The target is a bacterial HicB-like antitoxin of toxin-antitoxin system domain-containing protein.

Target sequence: MKKERYVFPAIFTFDDDGITIEFPDLPGCISCADTLDEAVKNAKEVLGLYLWSMEKDNEQIPEPTPVNNLKLEQNQIPMLIEVWMPLVRHEMDNKAVKKTLTIPQWLNMLAEKHNINFSQVLQEALKDKLGIKDYKHN

Starting nanobody, numbered sequentially along the chain: QVQLVESGGGLVQPGGSLRLSCAASGFPIGKYVMIWVRQAPGKGPEWIAYIVGSRPKFRDDSTKGRFTISRDNAKNTLYLQMTSLKPEDTALYYCARDLGWLLGDEYRGPGTQVTVSS

The predicted pose of the binder on its target:
Amino acid sequence: MKKERYVFPAIFTFDDDGITIEFPDLPGCISCADTLDEAVKNAKEVLGLYLWSMEKDNEQIPEPTPVNNLKLEQNQIPMLIEVWMPLVRHEMDNKAVKKTLTIPQWLNMLAEKHNINFSQVLQEALKDKLGIKDYKHN
Amino acid sequence: QVQLVESGGGLVQPGGSLRLSCAASGFPIGKYVMIWVRQAPGKGPEWIAYIVGSRPKFRDDSTKGRFTISRDNAKNTLYLQMTSLKPEDTALYYCARDLGWLLGDEYRGPGTQVTVSS
Repeated sequence: MKKERYVFPAIFTFDDDGITIEFPDLPGCISCADTLDEAVKNAKEVLGLYLWSMEKDNEQIPEPTPVNNLKLEQNQIPMLIEVWMPLVRHEMDNKAVKKTLTIPQWLNMLAEKHNINFSQVLQEALKDKLGIKDYKHN
Repeated sequence: QVQLVESGGGLVQPGGSLRLSCAASGFPIGKYVMIWVRQAPGKGPEWIAYIVGSRPKFRDDSTKGRFTISRDNAKNTLYLQMTSLKPEDTALYYCARDLGWLLGDEYRGPGTQVTVSS
């Protein structure tokens, strides 16, 4: 059963060039912002993405460090960041992924001449090969 | 429009040095967290170091004393200076913006190969 909600402490570091967002329990889960409002938004986004990546790779998500146990410097404040994973999973499931492919030059030129939507054709072909159909349920 | 291109890799003997460059276009690198990531043969990607503001941070002590991360905001270029190279440093090295190393190809460069061998 997938956990739906996580709360992790972030450390916001205030410097003359902006705000740095780091998660002490999640190495490499970092971001930055120019304003506090932007920093809170970015912290939620980066936490959600990082946890989604861990779930995808079947990594064990660590226990959050209690906020009152953080070692903070003078220019740092702690922020509790909450993410709702069903939303993150839904957004990532619908995210378009860029794929770089090669096809014969003659085919490319002909397809371009006929204004073929390469992405749409590829998606339809993949669904056909995988046996996936778009169904309406009544 | 966002583009990252790495260079400076190659074949080097153990104990040698290399300086990797990551030229960025389409955004100012000084406004973002910039990260070096490597992928050794048969392994998943591993972040090595990042720089935010003027502060570098390394994943672990095995690279901290041997590698230096820096950037030149005027040239919009990120650097990784590597010294005392070991065979286990053999990997594809690439740079990324923020969490780009988790999102696939569109937020990272294609990488530069570093091979440490006799």

All structures and binding outcomes described here come from computation, and none from experiment.

The first candidate carries P56T in CDR2, and the model expects improved binding relative to the starting nanobody. Neither proline nor threonine makes a lasting contact with the target, so direct interactions do not explain the gain. Removing the proline ring may relax the loop between binder residues R55 and K57. This candidate becomes the baseline, the best design so far, on which further mutations are made.

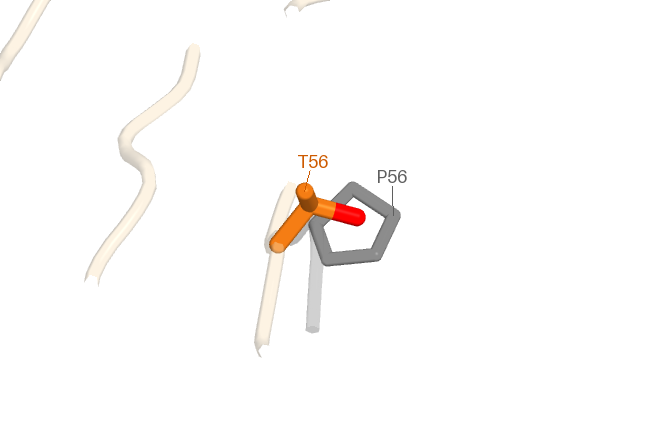
P56T, with the old side chain in gray and the new in orange; target residues, blue in close-ups, are too distant to appear here. In every panel, a dashed line is a polar contact in that particular model; some don't hold up in repeat predictions, and the text doesn't count them.

The model suggests that Y50R, also in CDR2, leaves affinity far lower than before. The binder's tyrosine hydrogen bonds to target E22 and rests against target I30. Arginine keeps the I30 contact and forms a salt bridge with E22, while binder R55 loses its salt bridge to target E73. A charge may be costly to bury beside an isoleucine, even with an acidic partner nearby. The baseline stands.

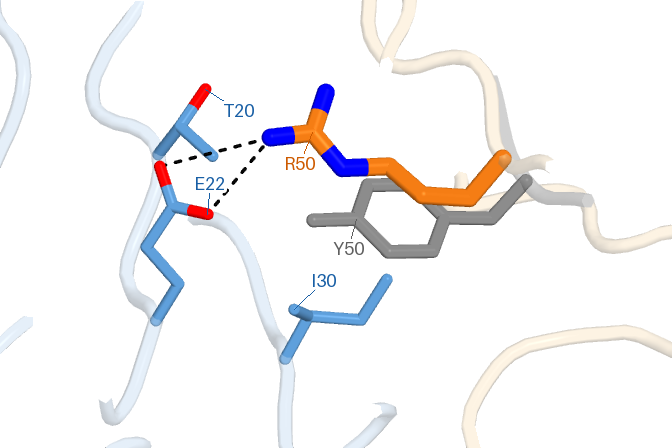
Y50R with target residues T20, E22 and I30.

In CDR1, V33A is predicted to make a worse binder. Valine lies across target strand residues I30, S31 and C32, whereas alanine reaches only I30. Binder I35 and R55 pick up contacts with target I30 and T20, respectively, but framework W47 loses a hydrogen bond to the backbone of target P27. The new contacts apparently do not make up for these losses, and valine is retained.

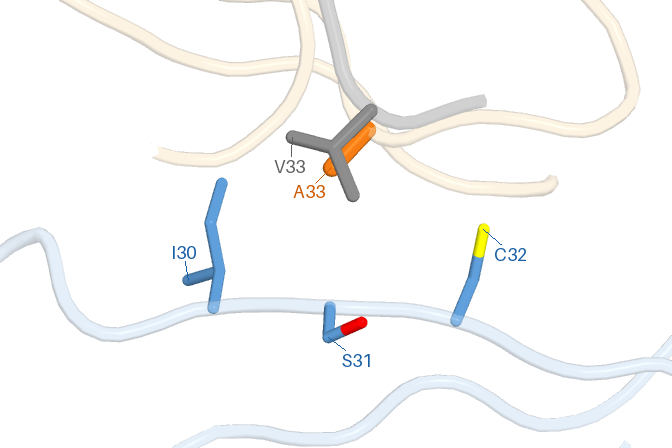
V33A with target residues I30, S31 and C32.

After Y50A/R55P, the nanobody is expected to hold the target far more loosely than the baseline does. Alanine gives up the hydrogen bond to target E22 and only grazes I30. Binder R55 lies against target T13 and forms salt bridges with D15 and E73, whereas proline merely brushes D15 and T20. Either loss could matter, and their shares cannot be separated. Neither mutation is kept.

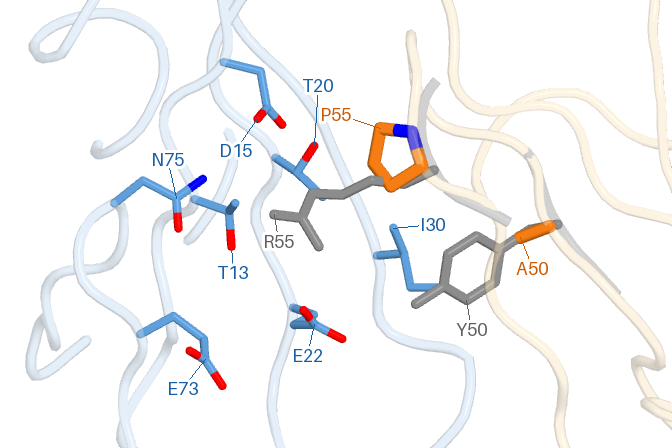
Y50A/R55P with target residues T13, D15, T20, E22, I30, E73 and N75.

Given G100D in CDR3, the model expects improved binding. Position 100 has no persistent target contact as either glycine or aspartate, but nearby binder L102 gains one with target L49. Because aspartate allows less backbone freedom than glycine, it may help position the loop against the target helix. G100D joins P56T in the baseline.

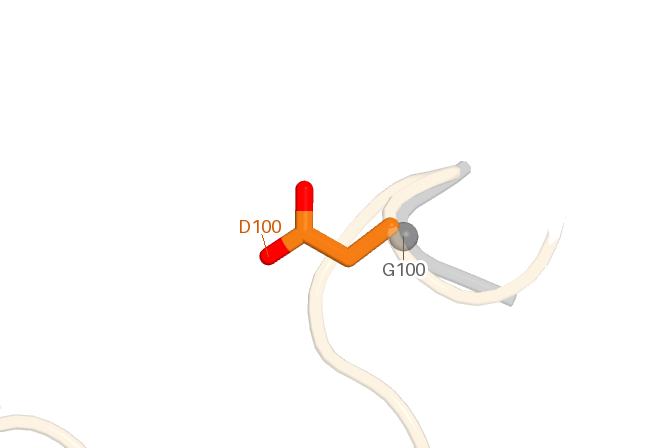
G100D, with no target residue near enough to be drawn.

The model suggests that Y50I/D105E raises affinity above that of the baseline. Isoleucine gives up the tyrosine's hydrogen bond to target E22 but sits against both G28 and I30, while binder K57 gains a salt bridge to E22. Position 105 in CDR3 makes no stable contact before or after. A plausible reading is that position 50 suits a compact hydrophobic residue when lysine attends to the acid, although neither mutation is tested alone. Both are carried forward.

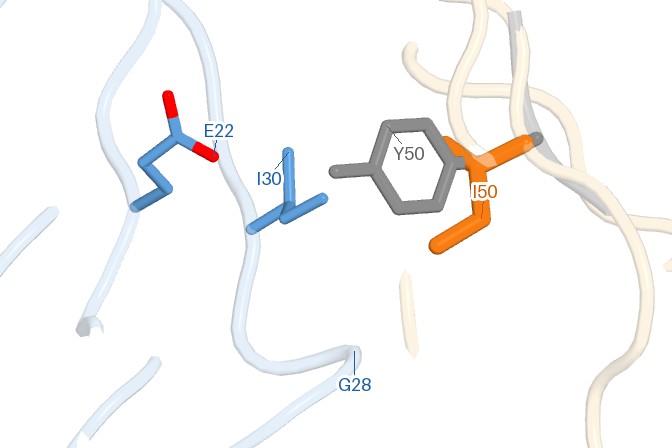
Y50I with target residues E22, G28 and I30.

Applied to this updated baseline, V33A again makes for a worse predicted binder. The valine's packing against target I30, S31 and C32 dwindles to glancing contact with I30 and C32, although binder L99 gains a contact with target C29. The same result in two backgrounds suggests that alanine is too small to cover this strand, and the mutation is dropped.

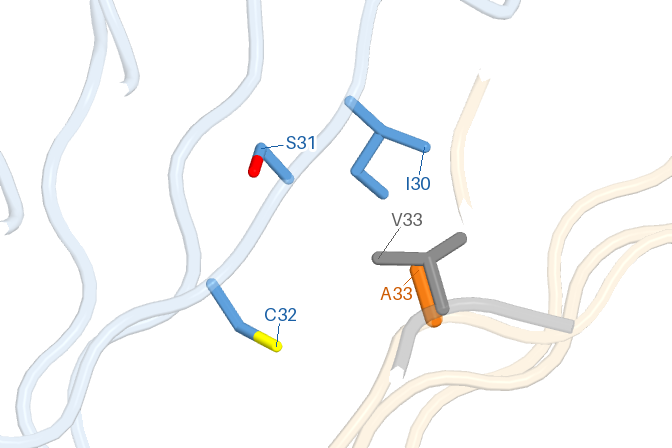
V33A in the updated background, with target residues I30, S31 and C32.

After L99F in CDR3, the modelled hold on the target is far looser than the baseline's. Leucine rests on target V46, and phenylalanine touches I30 and L49 as well. The added contacts do not account for the decline, though the rigid ring may fit poorly between the target's strand and helix. Leucine stays.

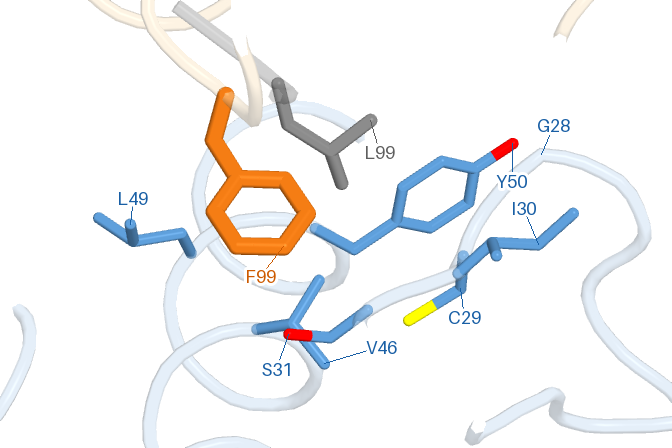
L99F with target residues G28 to S31, V46, L49 and Y50.

With S54T in CDR2, the model expects essentially unaltered binding. Serine takes part in a backbone hydrogen bond with target D17, which threonine only skims. Elsewhere, binder E106 comes to lie against target V97 and K98. These changes may offset one another, or each may count for little. The baseline keeps its serine.

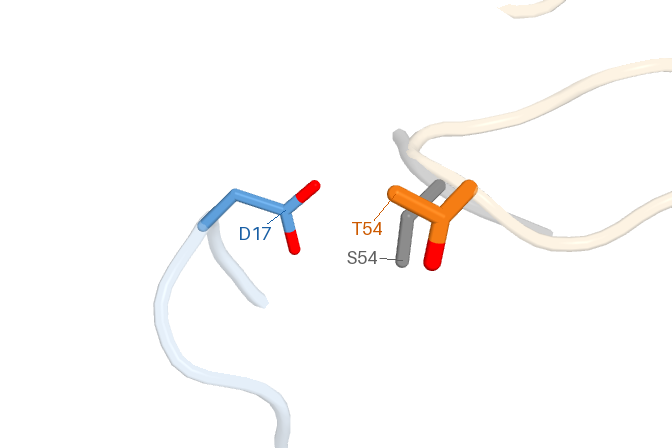
S54T with target residue D17.

The model indicates that V52L, in the same loop, leaves affinity far lower than before. Valine contacts target T20 and C32. Leucine keeps both and extends to target I30, while binder V33 loses its own contact with that residue. The longer side chain seems to crowd out a neighbor that already fits well, and it is not adopted.

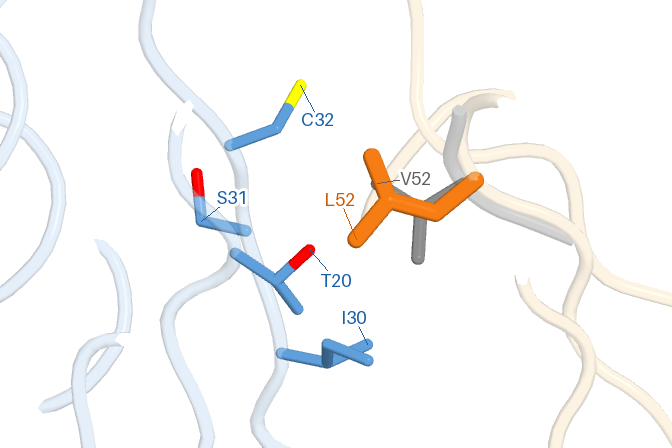
V52L with target residues T20, I30, S31 and C32.

V33M is computed to make a much worse binder. Of the valine's partners, target I30, S31 and C32, methionine retains only I30, and binder V52 loses contact with target T20. Binder L99 and E106 gain contacts with target L49 and V97, respectively, without rescuing the candidate. Since both a smaller and a longer residue fare worse, position 33 appears to favor the short, branched shape of valine, which remains in place.

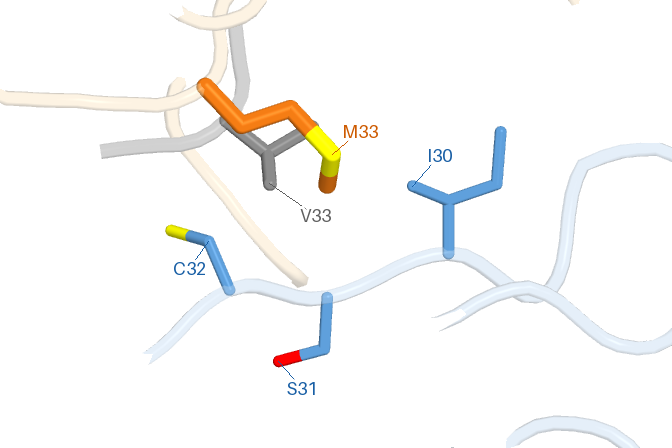
V33M with target residues I30, S31 and C32.

After K31D/L103E, the nanobody is predicted to grip the target far more loosely than the baseline does. In CDR1, the lysine's faint contact with target C32 disappears. In CDR3, leucine lies against target L49 and K95, whereas glutamate finds no lasting partner, and the whole nanobody docks differently. Placing a charge at a hydrophobic contact is a likely cause, but K31D may also contribute. Both mutations are discarded.

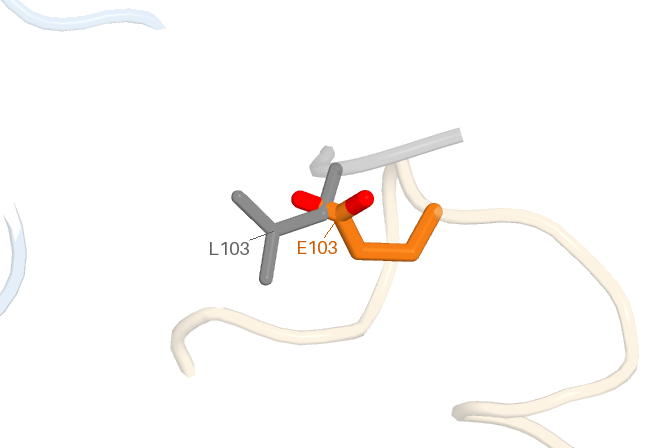
L103E, with the old binder laid onto the new pose and no target residue close enough to be drawn.

Given G53Y/L102N, the model expects diminished binding. In CDR2, glycine scarcely reaches target D17, whereas tyrosine contacts D17, G18 and C32 and hydrogen bonds to the backbone of target A33. In CDR3, asparagine trades the leucine's packing against target Y50 and S53 for a hydrogen bond to S53, and binder L103 gains a contact with target W52. The lost hydrophobic packing may outweigh these additions, but the tyrosine could itself be unfavorable. The baseline is unchanged.

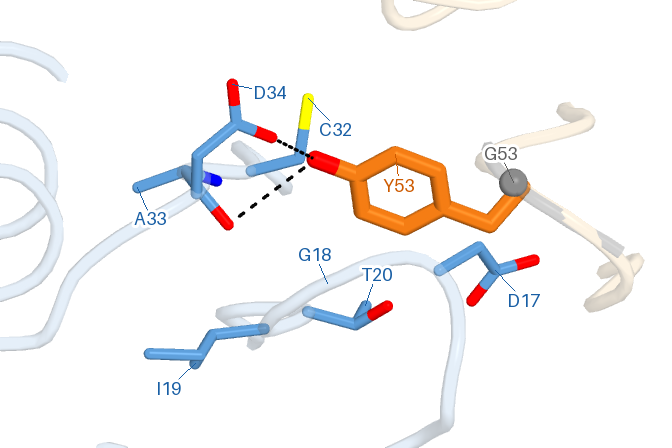
G53Y with target residues D17 to T20 and C32 to D34.

The model suggests that L102Y lowers affinity. Tyrosine meets the same target residues as leucine, Y50 and S53, and binder E106 gains a contact with target V97, so the contacts offer no clear explanation. This helical surface may accommodate an aliphatic side chain better than a broad ring with a hydroxyl group. Leucine is retained.

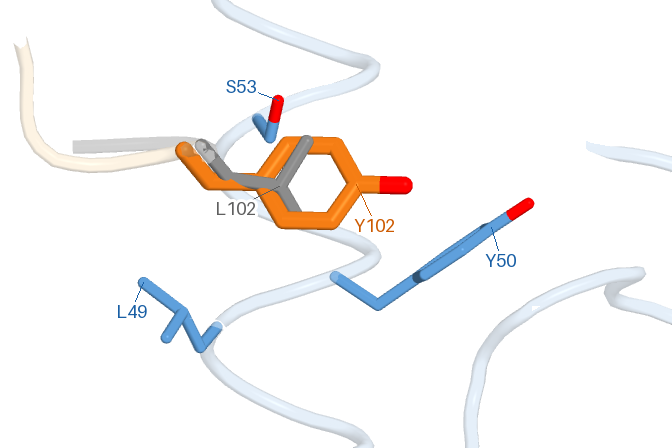
L102Y with target residues L49, Y50 and S53.

At the same position, L102T makes for a far worse predicted binder. Where leucine lies against target Y50 and S53, threonine loses Y50 and only grazes S53 and K56. Binder K31 gains a salt bridge with target D34, and binder L99 a contact with target L49, but these do not compensate. Threonine is probably too short and polar to cover the helix, and it is set aside.

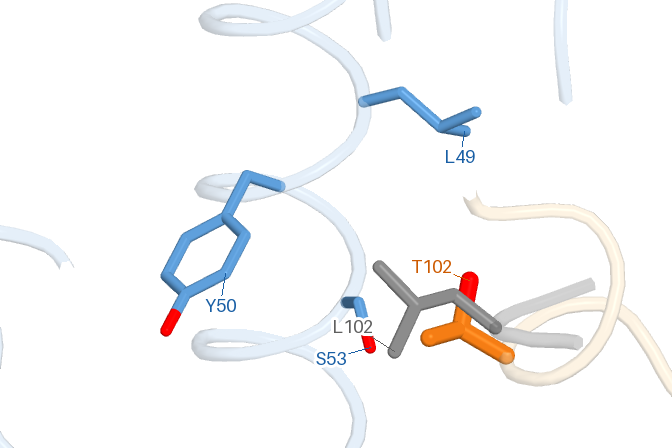
L102T with target residues L49, Y50 and S53.

The best design overall is therefore Y50I/P56T/G100D/D105E, which has a confidently modelled interface and is predicted to bind far better than the starting nanobody.

Its sequence is: QVQLVESGGGLVQPGGSLRLSCAASGFPIGKYVMIWVRQAPGKGPEWIAIIVGSRTKFRDDSTKGRFTISRDNAKNTLYLQMTSLKPEDTALYYCARDLDWLLGEEYRGPGTQVTVSS

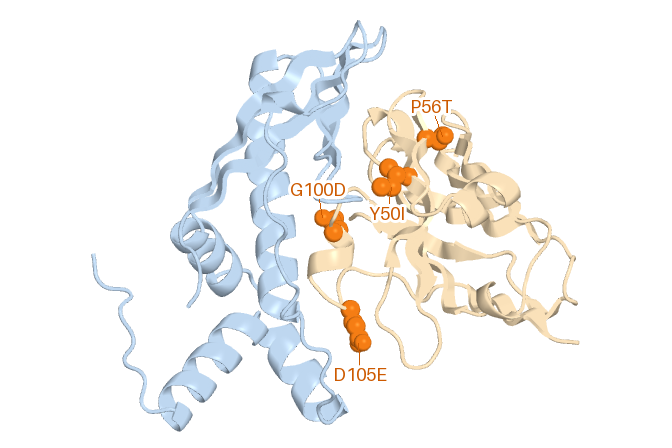
The final complex, with the target in pale blue, the binder in pale orange and the side chains that differ from the start as orange spheres.

Against this target, the predictions favor closely fitted aliphatic side chains. On and beside the target's strands, binder V33 covers I30 to C32, I50 meets G28 and I30, and V52 meets T20 and C32, with framework W47 resting on the adjoining P27 and G28. Along the target helix, binder L99 meets V46, L102 meets Y50 and S53, and L103 meets L49 as well as loop residue K95. Polar CDR2 residues complement the target's acids, with binder R55 pairing with D15, K57 with E22, and S54 making a backbone hydrogen bond with D17. Threonine at 56 and aspartate at 100 are also favored, presumably through their effect on loop shape.

The predictions disfavor shrinking or lengthening binder V33, enlarging V52 or L99, placing arginine at 50, and replacing L102 with tyrosine or threonine. Removing R55 or putting a charge at 103 also looks unfavorable, though each is seen only alongside another mutation. Across the series, a side chain that fits its place and leaves its neighbors undisturbed tends to be favored over one that simply touches more of the target.